# Nanobody substitutions against ParB

The target is the chromosome partitioning protein ParB from Alphaproteobacteria.

Target sequence: MMNEVLVRLDEIYVPVKLRKTLDEAEIEKIAESVMAEEAQRPVQVRQGKGRYVLISGLNQLEAVRALGEDTIQALIVQARRT

Starting nanobody, numbered sequentially along the chain: QVQLQESGGGLVQAGGSLRLSCTTSGLTSGIRILSWFRQAPGEEREFVGAIRWSSGSTDYADSVKGRFTISRDNAKNTFYLQMNSLKTEDTAVYYCAAFVYPGTTRLPFKLYWGQGTQVTVSS

Here is the predicted structure of the unmutated complex.
């Protein structure tokens, strides 16, 4: 079942709590992989009000942004909230 | 913050060799990866190869493996692309690009591009 889509970077909101997951070494490794045209893991987002909200994959997002890309592969997750 | 300038392009016959240089200036201590790309008219930009700053390890696209070699001169802020056994299909504008930290604490990382140098391989 395919639910990966290309999402514009400017449509993704990054919650402040995710910033503690930044890892410069991982960003560098991902950037190498992207430049070498290797397959990439999608980030996970949920639909927010007006924008998507990043659930996971901040290092992937930052690597793609640093390379100057406008879009990123994303899985749009939908979860029932309590 | 980082400037890159390619040189060494030109016209060469098929089977010949050419060495491109990429000279870096500015905040060059932040460079982590130096890459070479190429773009033929009407085509998308294609990865050619890369060298890691820290280890010196290299990686190459399959289309150039065994013919092209990336090296660096640590004393001169210069990286090279040695191109041997050139084919007409290698005709393109060649770009160097550097993946750089723009400062010790600042994010995001950034990819900086050179201006490009034309390589034309005639039959």
């Amino acid at each position: 079942m395919m639910n990966e889509v290309l999402v514009r970077l400017d449509e993704i909101y990054v919650p402040v709590k995710l910033r503690k997951t930044l890892d410069e070494a991982e960003i560098e490794k991902i950037a190498e992989s992207v430049m070498a045209e290797e397959a990439q893991r999608p980030v996970q987002v949920r639909q927010g009000k007006g924008r998507y909200v990043l659930i996971s994959g901040l290092n992937q997002l930052e690597a793609v942004r640093a390379l100057g890309e406008d879009t990123i592969q994303a899985l749009i997750v939908q979860a029932r909230r309590t | 913050q980082v400037q890159l300038q390619e040189s060494g392009g030109g016209l060469v016959q098929a089977g010949g060799s050419l060495r491109l240089s990429c000279t870096t200036s500015g905040l060059t201590s932040g460079i982590r990866i130096l890459s070479w790309f190429r773009q033929a008219p009407g085509e998308e930009r294609e990865f050619v190869g890369a060298i890691r700053w820290s280890s010196g390890s290299t990686d190459y696209a399959d289309s150039v493996k065994g013919r092209f070699t990336i090296s660096r001169d640590n004393a001169k802020n210069t990286f090279y692309l040695q191109m041997n056994s050139l084919k007409t299909e290698d005709t393109a504008v060649y770009y160097c690009a550097a993946f750089v930290y723009p400062g010790t604490t600042r994010l995001p990382f950034k990819l900086y591009w050179g201006q490009g140098t034309q390589v034309t391989v005639s039959s």

All structures and binding effects here are computed rather than measured, and reflect how a predictive model judges each interface.

## P108L

Compared with the reference (the best design so far, here the starting nanobody), does the P108L variant have improved predicted binding?

Yes, predicted binding improves greatly. In the binder's CDR3, P108 only grazes the target's E62, whereas leucine rests against both E62 and L22. Its longer nonpolar side chain probably reaches surface that proline leaves uncovered. This variant becomes the reference.

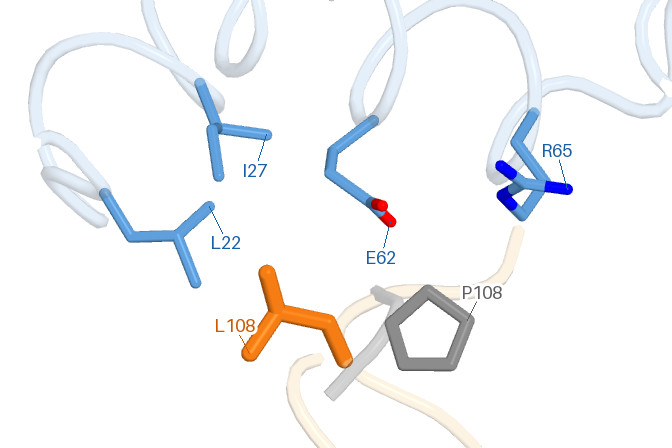
P108L near target L22, I27, E62 and R65, with the old side chain gray, the new one orange and target residues blue. These views use one predicted model apiece and draw its polar contacts as dashes; only those that persist from model to model count as bonds in the text.

## K110L

What happens to predicted binding in the K110L variant?

It likely drops sharply. K110 in CDR3 only brushes the target's A66, yet with leucine there the model cannot place the binder reliably. So slight a contact does not explain the loss, and the reference keeps its lysine.

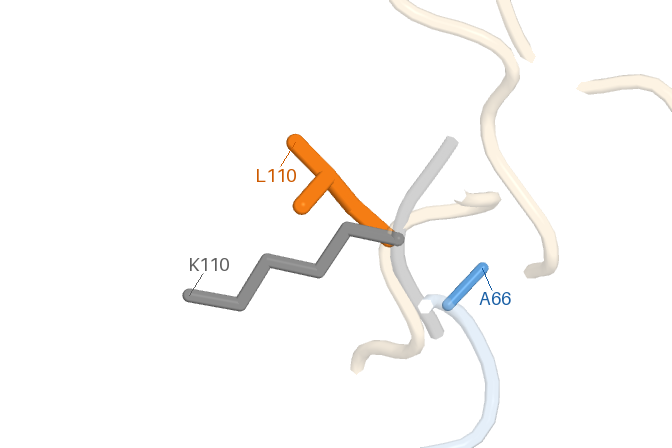
K110L laid onto the reference's pose, beside target A66.

## R32N, D59N and F109Y

If R32N, D59N and F109Y were the only differences from the reference, would predicted binding remain the same?

No, it would fall steeply, with no dependable binding mode. In the reference, R32 in CDR1 forms salt bridges with target E24 and E28, which neutral asparagine cannot do. D59 in CDR2 lies near the like charges of target E32 and E38, and F109 in CDR3 lies against target E24, I27 and E28. Lost salt bridges are a plausible cause, but the effects cannot be separated. None of these substitutions is kept.

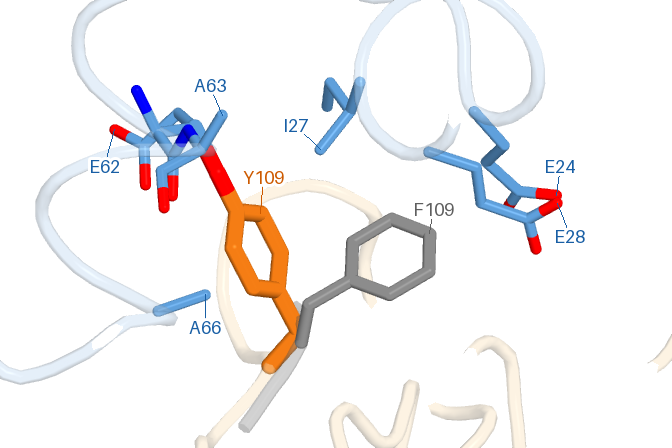
F109Y among target E24, I27, E28, E62, A63 and A66.

## F109Y

Might the F109Y variant be expected to bind the target more poorly?

Yes, much poorer binding is expected. Tyrosine preserves phenylalanine's contacts with target I27 and E28 and adds a hydrogen bond to E28, but no longer touches E24. With the rest of the binder as it stands, that trade may be unfavorable, though it hardly explains so large a drop. The reference is unchanged.

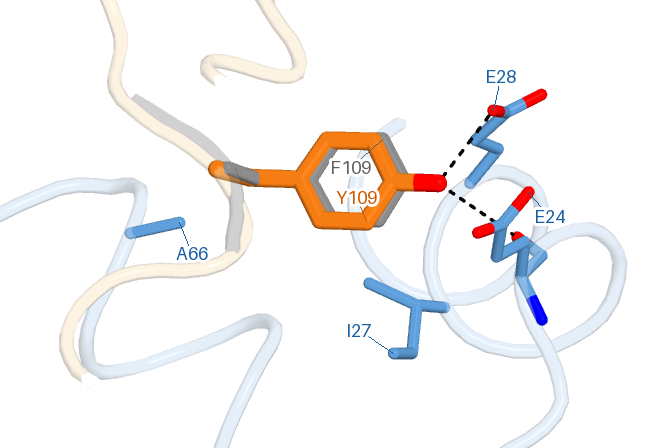
F109Y beside target E24, I27, E28 and A66.

## I33L and F99L

Does the variant with I33L and F99L improve on the reference's predicted binding?

No, predicted binding declines heavily, and the binder's position becomes uncertain. I33 in CDR1 normally nestles against target E28, E32 and M35, while F99 in CDR3 spans target I27, E28, A31, A66 and L67. Leucine branches differently from isoleucine and is smaller than phenylalanine, so shape may matter here beyond hydrophobicity. Either substitution could be responsible, and both are dropped.

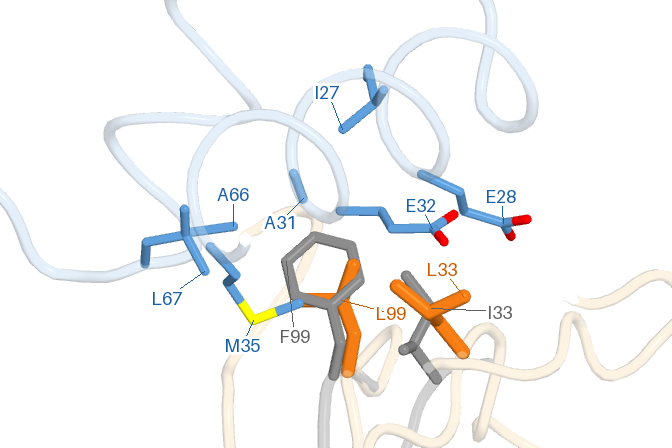
F99L and I33L facing target I27, E28, A31, E32, M35, A66 and L67.

## I33G, D59N and L108W

What happens to predicted binding with I33G, D59N and L108W together?

It likely goes far down, and no trustworthy complex emerges. Glycine removes the binder side chain that meets target E28, E32 and M35. Asparagine neutralizes binder position 59, while tryptophan brings a bulky ring to where L108 meets target L22 and E62. A cavity or crowding could outweigh any relief of charge repulsion. The reference stays.

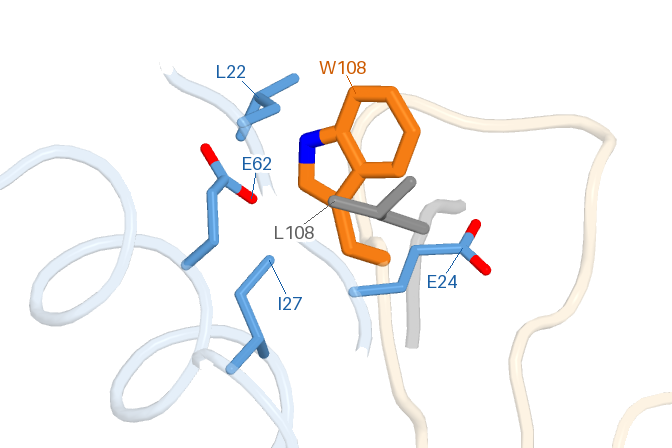
L108W near target L22, E24, I27 and E62.

## I33R, Y101F and L108V

If only I33R, Y101F and L108V set a variant apart from the reference, would its predicted binding hold steady?

No, it would decrease greatly, leaving the docking unresolved. Arginine at binder position 33 might suit target E28 and E32, but it also brings charge beside nonpolar M35. In CDR3, phenylalanine lacks the hydroxyl that lets Y101 hydrogen-bond to target E24, and valine has less reach than L108 toward target L22. Any of these could contribute, and none is retained.

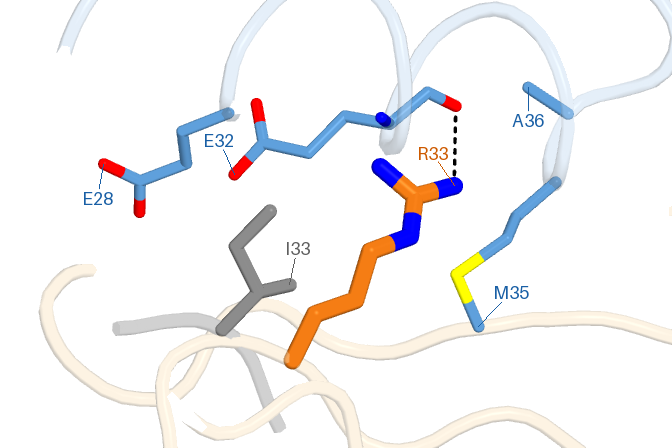
I33R beside target E28, E32, M35 and A36.

## R32N and L108H

Might the variant with R32N and L108H be expected to bind more weakly?

Yes, far weaker binding is expected, and the model finds no convincing arrangement. Asparagine gives up the binder's salt bridges from R32 to target E24 and E28, and histidine puts a polar ring where leucine meets target L22 and E62. Both plausibly cost something, in unknown shares. The pair is discarded.

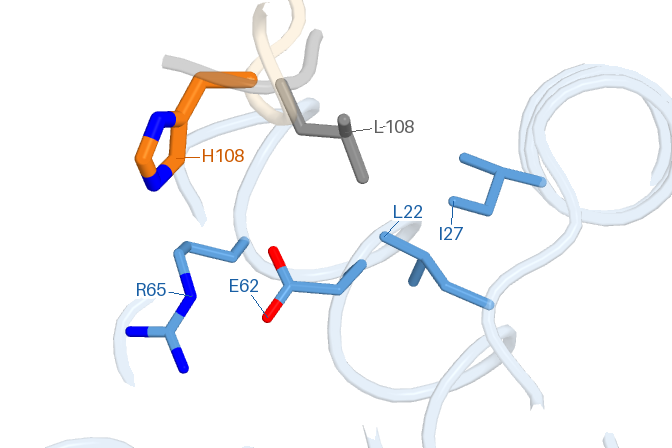
L108H near target L22, I27, E62 and R65.

## S35N, F99L and L111I

Compared with the reference, is predicted binding better with S35N, F99L and L111I?

No, it is much worse, and the complex is poorly defined. The binder's S35 in CDR1 only skims the target's M35, and asparagine needs more room. F99L again removes a broadly contacting ring. L111 in CDR3 leans on target L67 and makes a backbone-to-backbone hydrogen bond with A66, which isoleucine's branch near the backbone could disturb. No single cause is isolated, and the reference stands.

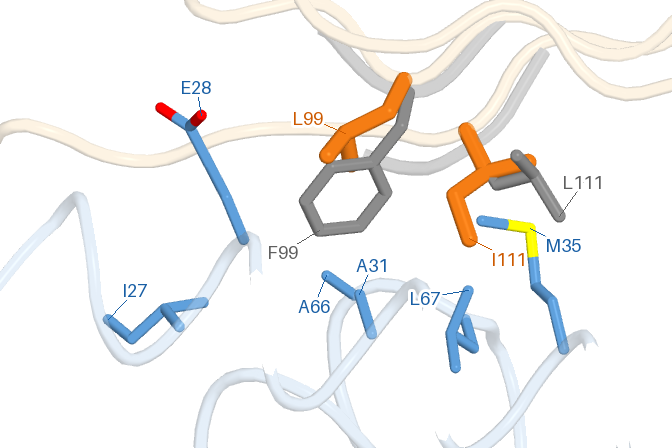
F99L and L111I laid onto the reference's pose, near target I27, A31, M35, A66 and L67.

## I33L, S35Q and F99M

What becomes of predicted binding in the variant with I33L, S35Q and F99M?

It likely falls a long way, with no reliable placement on the target. Binder positions 33 and 35 both face target M35, and here one is reshaped and the other enlarged. Flexible methionine may also cover target I27, A31, A66 and L67 less well than F99's flat ring. This suggests a closely fitted patch without showing which substitution matters. All are set aside.

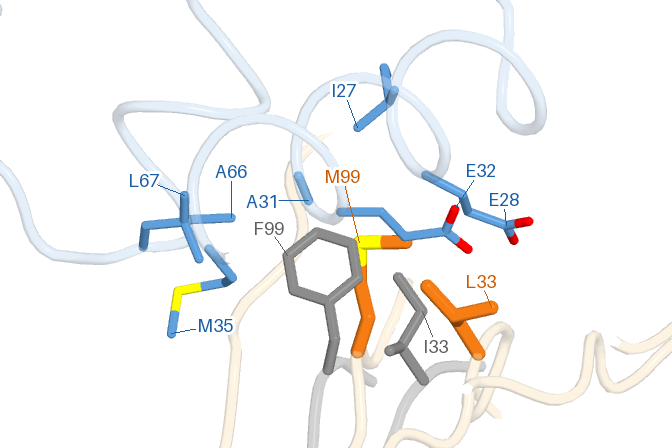
F99M and I33L facing target I27, E28, A31, E32, M35, A66 and L67.

## D59L and Y101R

If D59L and Y101R were the only differences from the reference, would predicted binding stay the same?

No, it would increase. Leucine removes the binder's negative charge near target E32 and E38 and settles against E32. Arginine at binder position 101 stays in contact with target E24 and replaces tyrosine's hydrogen bond with a salt bridge. Both changes make sense on an acidic surface, though the gain belongs to the pair. Both are carried into the new reference.

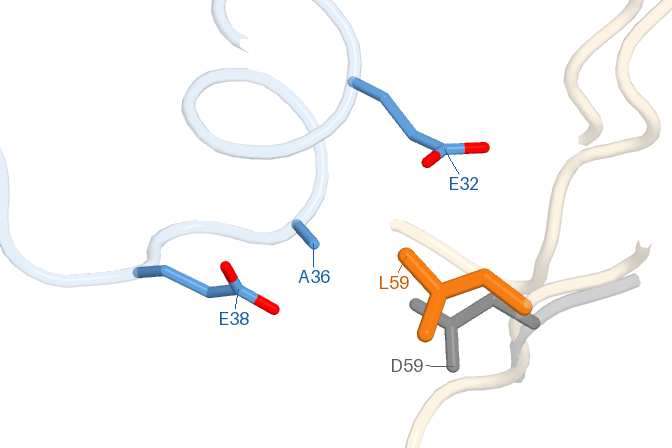
D59L beside target E32, A36 and E38.

## F109L

Would the F109L variant be expected to bind more poorly?

Yes, it should bind far more poorly, and its orientation is left in doubt. The binder's F109 covers target I27 and adjoining parts of E24 and E28. Leucine is still nonpolar but smaller and not flat, which suggests that this site needs an aromatic ring. The reference keeps F109.

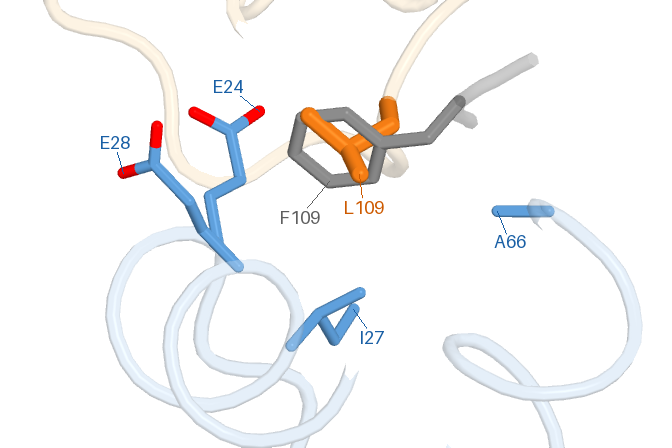
F109L beside target E24, I27, E28 and A66.

## R32Y

Does the R32Y variant have better predicted binding than the reference?

No, predicted binding declines sharply, and the model cannot settle on a complex. Tyrosine can donate a hydrogen bond but cannot replace the binder's salt bridges to target E24 and E28. Because this substitution comes alone, it ties the loss to position 32, probably through the missing positive charge. R32 stays.

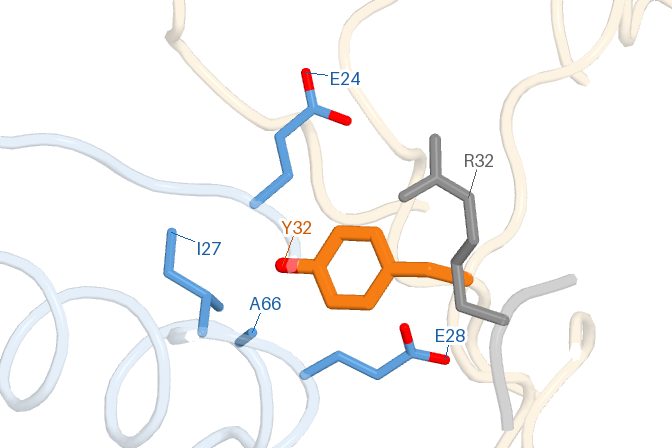
R32Y with target E24, I27, E28 and A66.

## R32M, S35G and L59F

What happens to predicted binding when R32M, S35G and L59F are combined?

It likely goes down a great deal. The binder's M32 still touches target E28, but the salt bridges to E24 and E28 are gone. G35 has no lasting contact with the target, while F59 meets target E32 as leucine does. Binder F99 and F109 also lose their hold on E28. This fits an anchoring role for R32, although the other substitutions may contribute. None is kept.

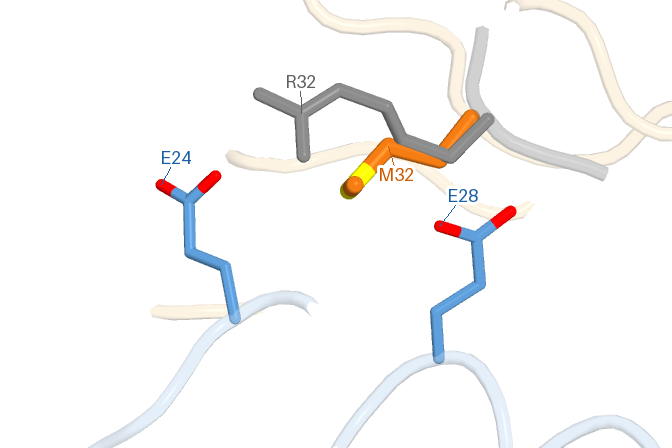
R32M beside target E24 and E28.

## R101L

If R101L were the sole difference from the reference, would predicted binding be unchanged?

No, it would decrease. Leucine still lies against target E24 but cannot form arginine's salt bridge. With contact preserved and charge removed, the ionic pairing appears to be what makes arginine useful here. The reference retains R101.

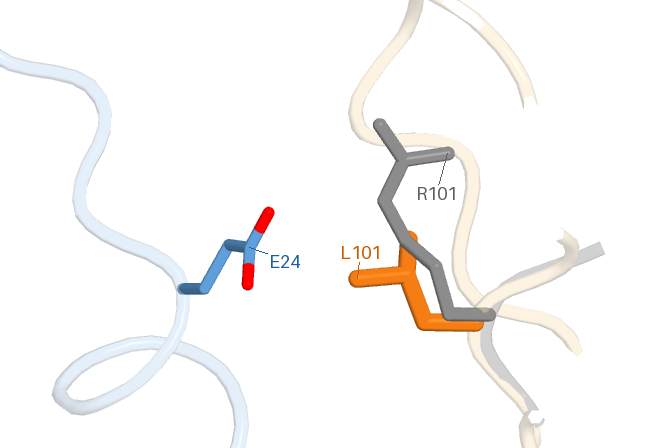
R101L beside target E24.

## P102L, R106S and F109Y

Might the variant with P102L, R106S and F109Y be expected to bind more poorly?

No; it should bind better. CDR3 positions 102 and 106 make no lasting target contact before or after. Y109 again trades contact with target E24 for a hydrogen bond to E28, and now also forms a backbone hydrogen bond with E62. Binder F99 gains contact with target I27, and L107 with D23.

Since F109Y alone lowers predicted binding in an earlier reference, context seems decisive. P102L and R106S may let the loop settle differently, or the inherited D59L and Y101R may help. All three new substitutions are kept.

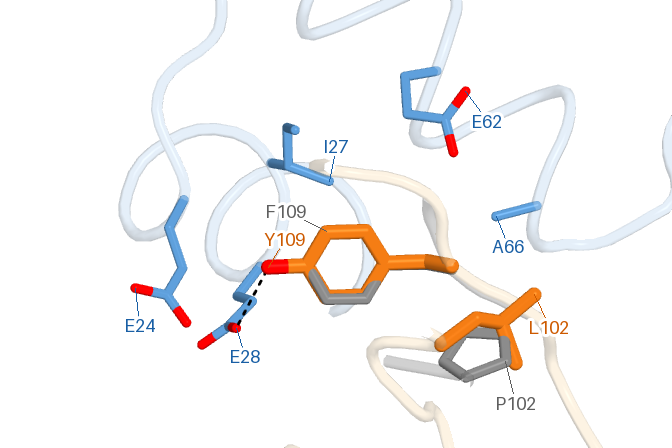
F109Y and P102L with target E24, I27, E28, E62 and A66.

## What this target wants from a binder

The best design overall carries D59L, Y101R, P102L, R106S, P108L and F109Y. It has a confidently modelled interface and is predicted to bind far better than the starting nanobody.

Final sequence: QVQLQESGGGLVQAGGSLRLSCTTSGLTSGIRILSWFRQAPGEEREFVGAIRWSSGSTLYADSVKGRFTISRDNAKNTFYLQMNSLKTEDTAVYYCAAFVRLGTTSLLYKLYWGQGTQVTVSS

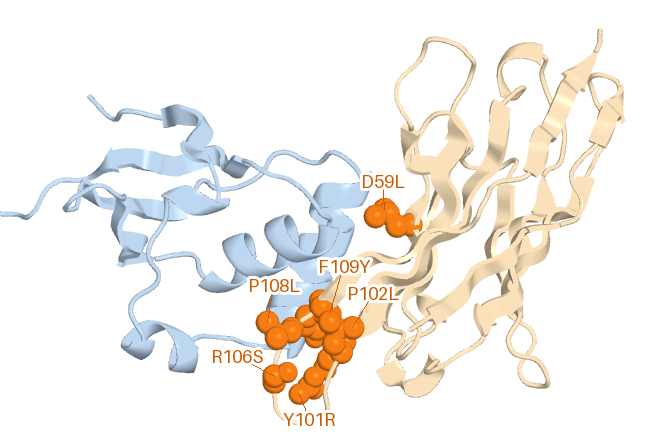
The final complex, with the target pale blue, the binder pale orange and side chains that differ from the start as orange spheres.

The predictions favor positive charge facing the target's acidic helix. Binder R32 pairs with E24 and E28, R101 with E24, and R52 with E32. Single substitutions support the arginines at 32 and 101, while R52 is untested. Nearby, the favored design has neutral leucine rather than aspartate at binder position 59.

They also favor closely fitted nonpolar side chains. Binder I33 and framework residues F37 and F47 gather around target M35. F99 bridges target I27, A31, A66 and L67, and L111 meets L67 while bonding to A66's backbone. Binder L107 covers target L22, D23, E24 and I27. Leucine beats proline at binder position 108, although it is not among the final model's main contacts. Position 109 appears to need an aromatic ring, with tyrosine favored only alongside other changes.

The predictions argue against removing the charge at binder positions 32 or 101, and against leucine at 109 or 110. Reshaping positions 33, 35, 99 or 111 also looks risky, though that evidence comes only from combined substitutions.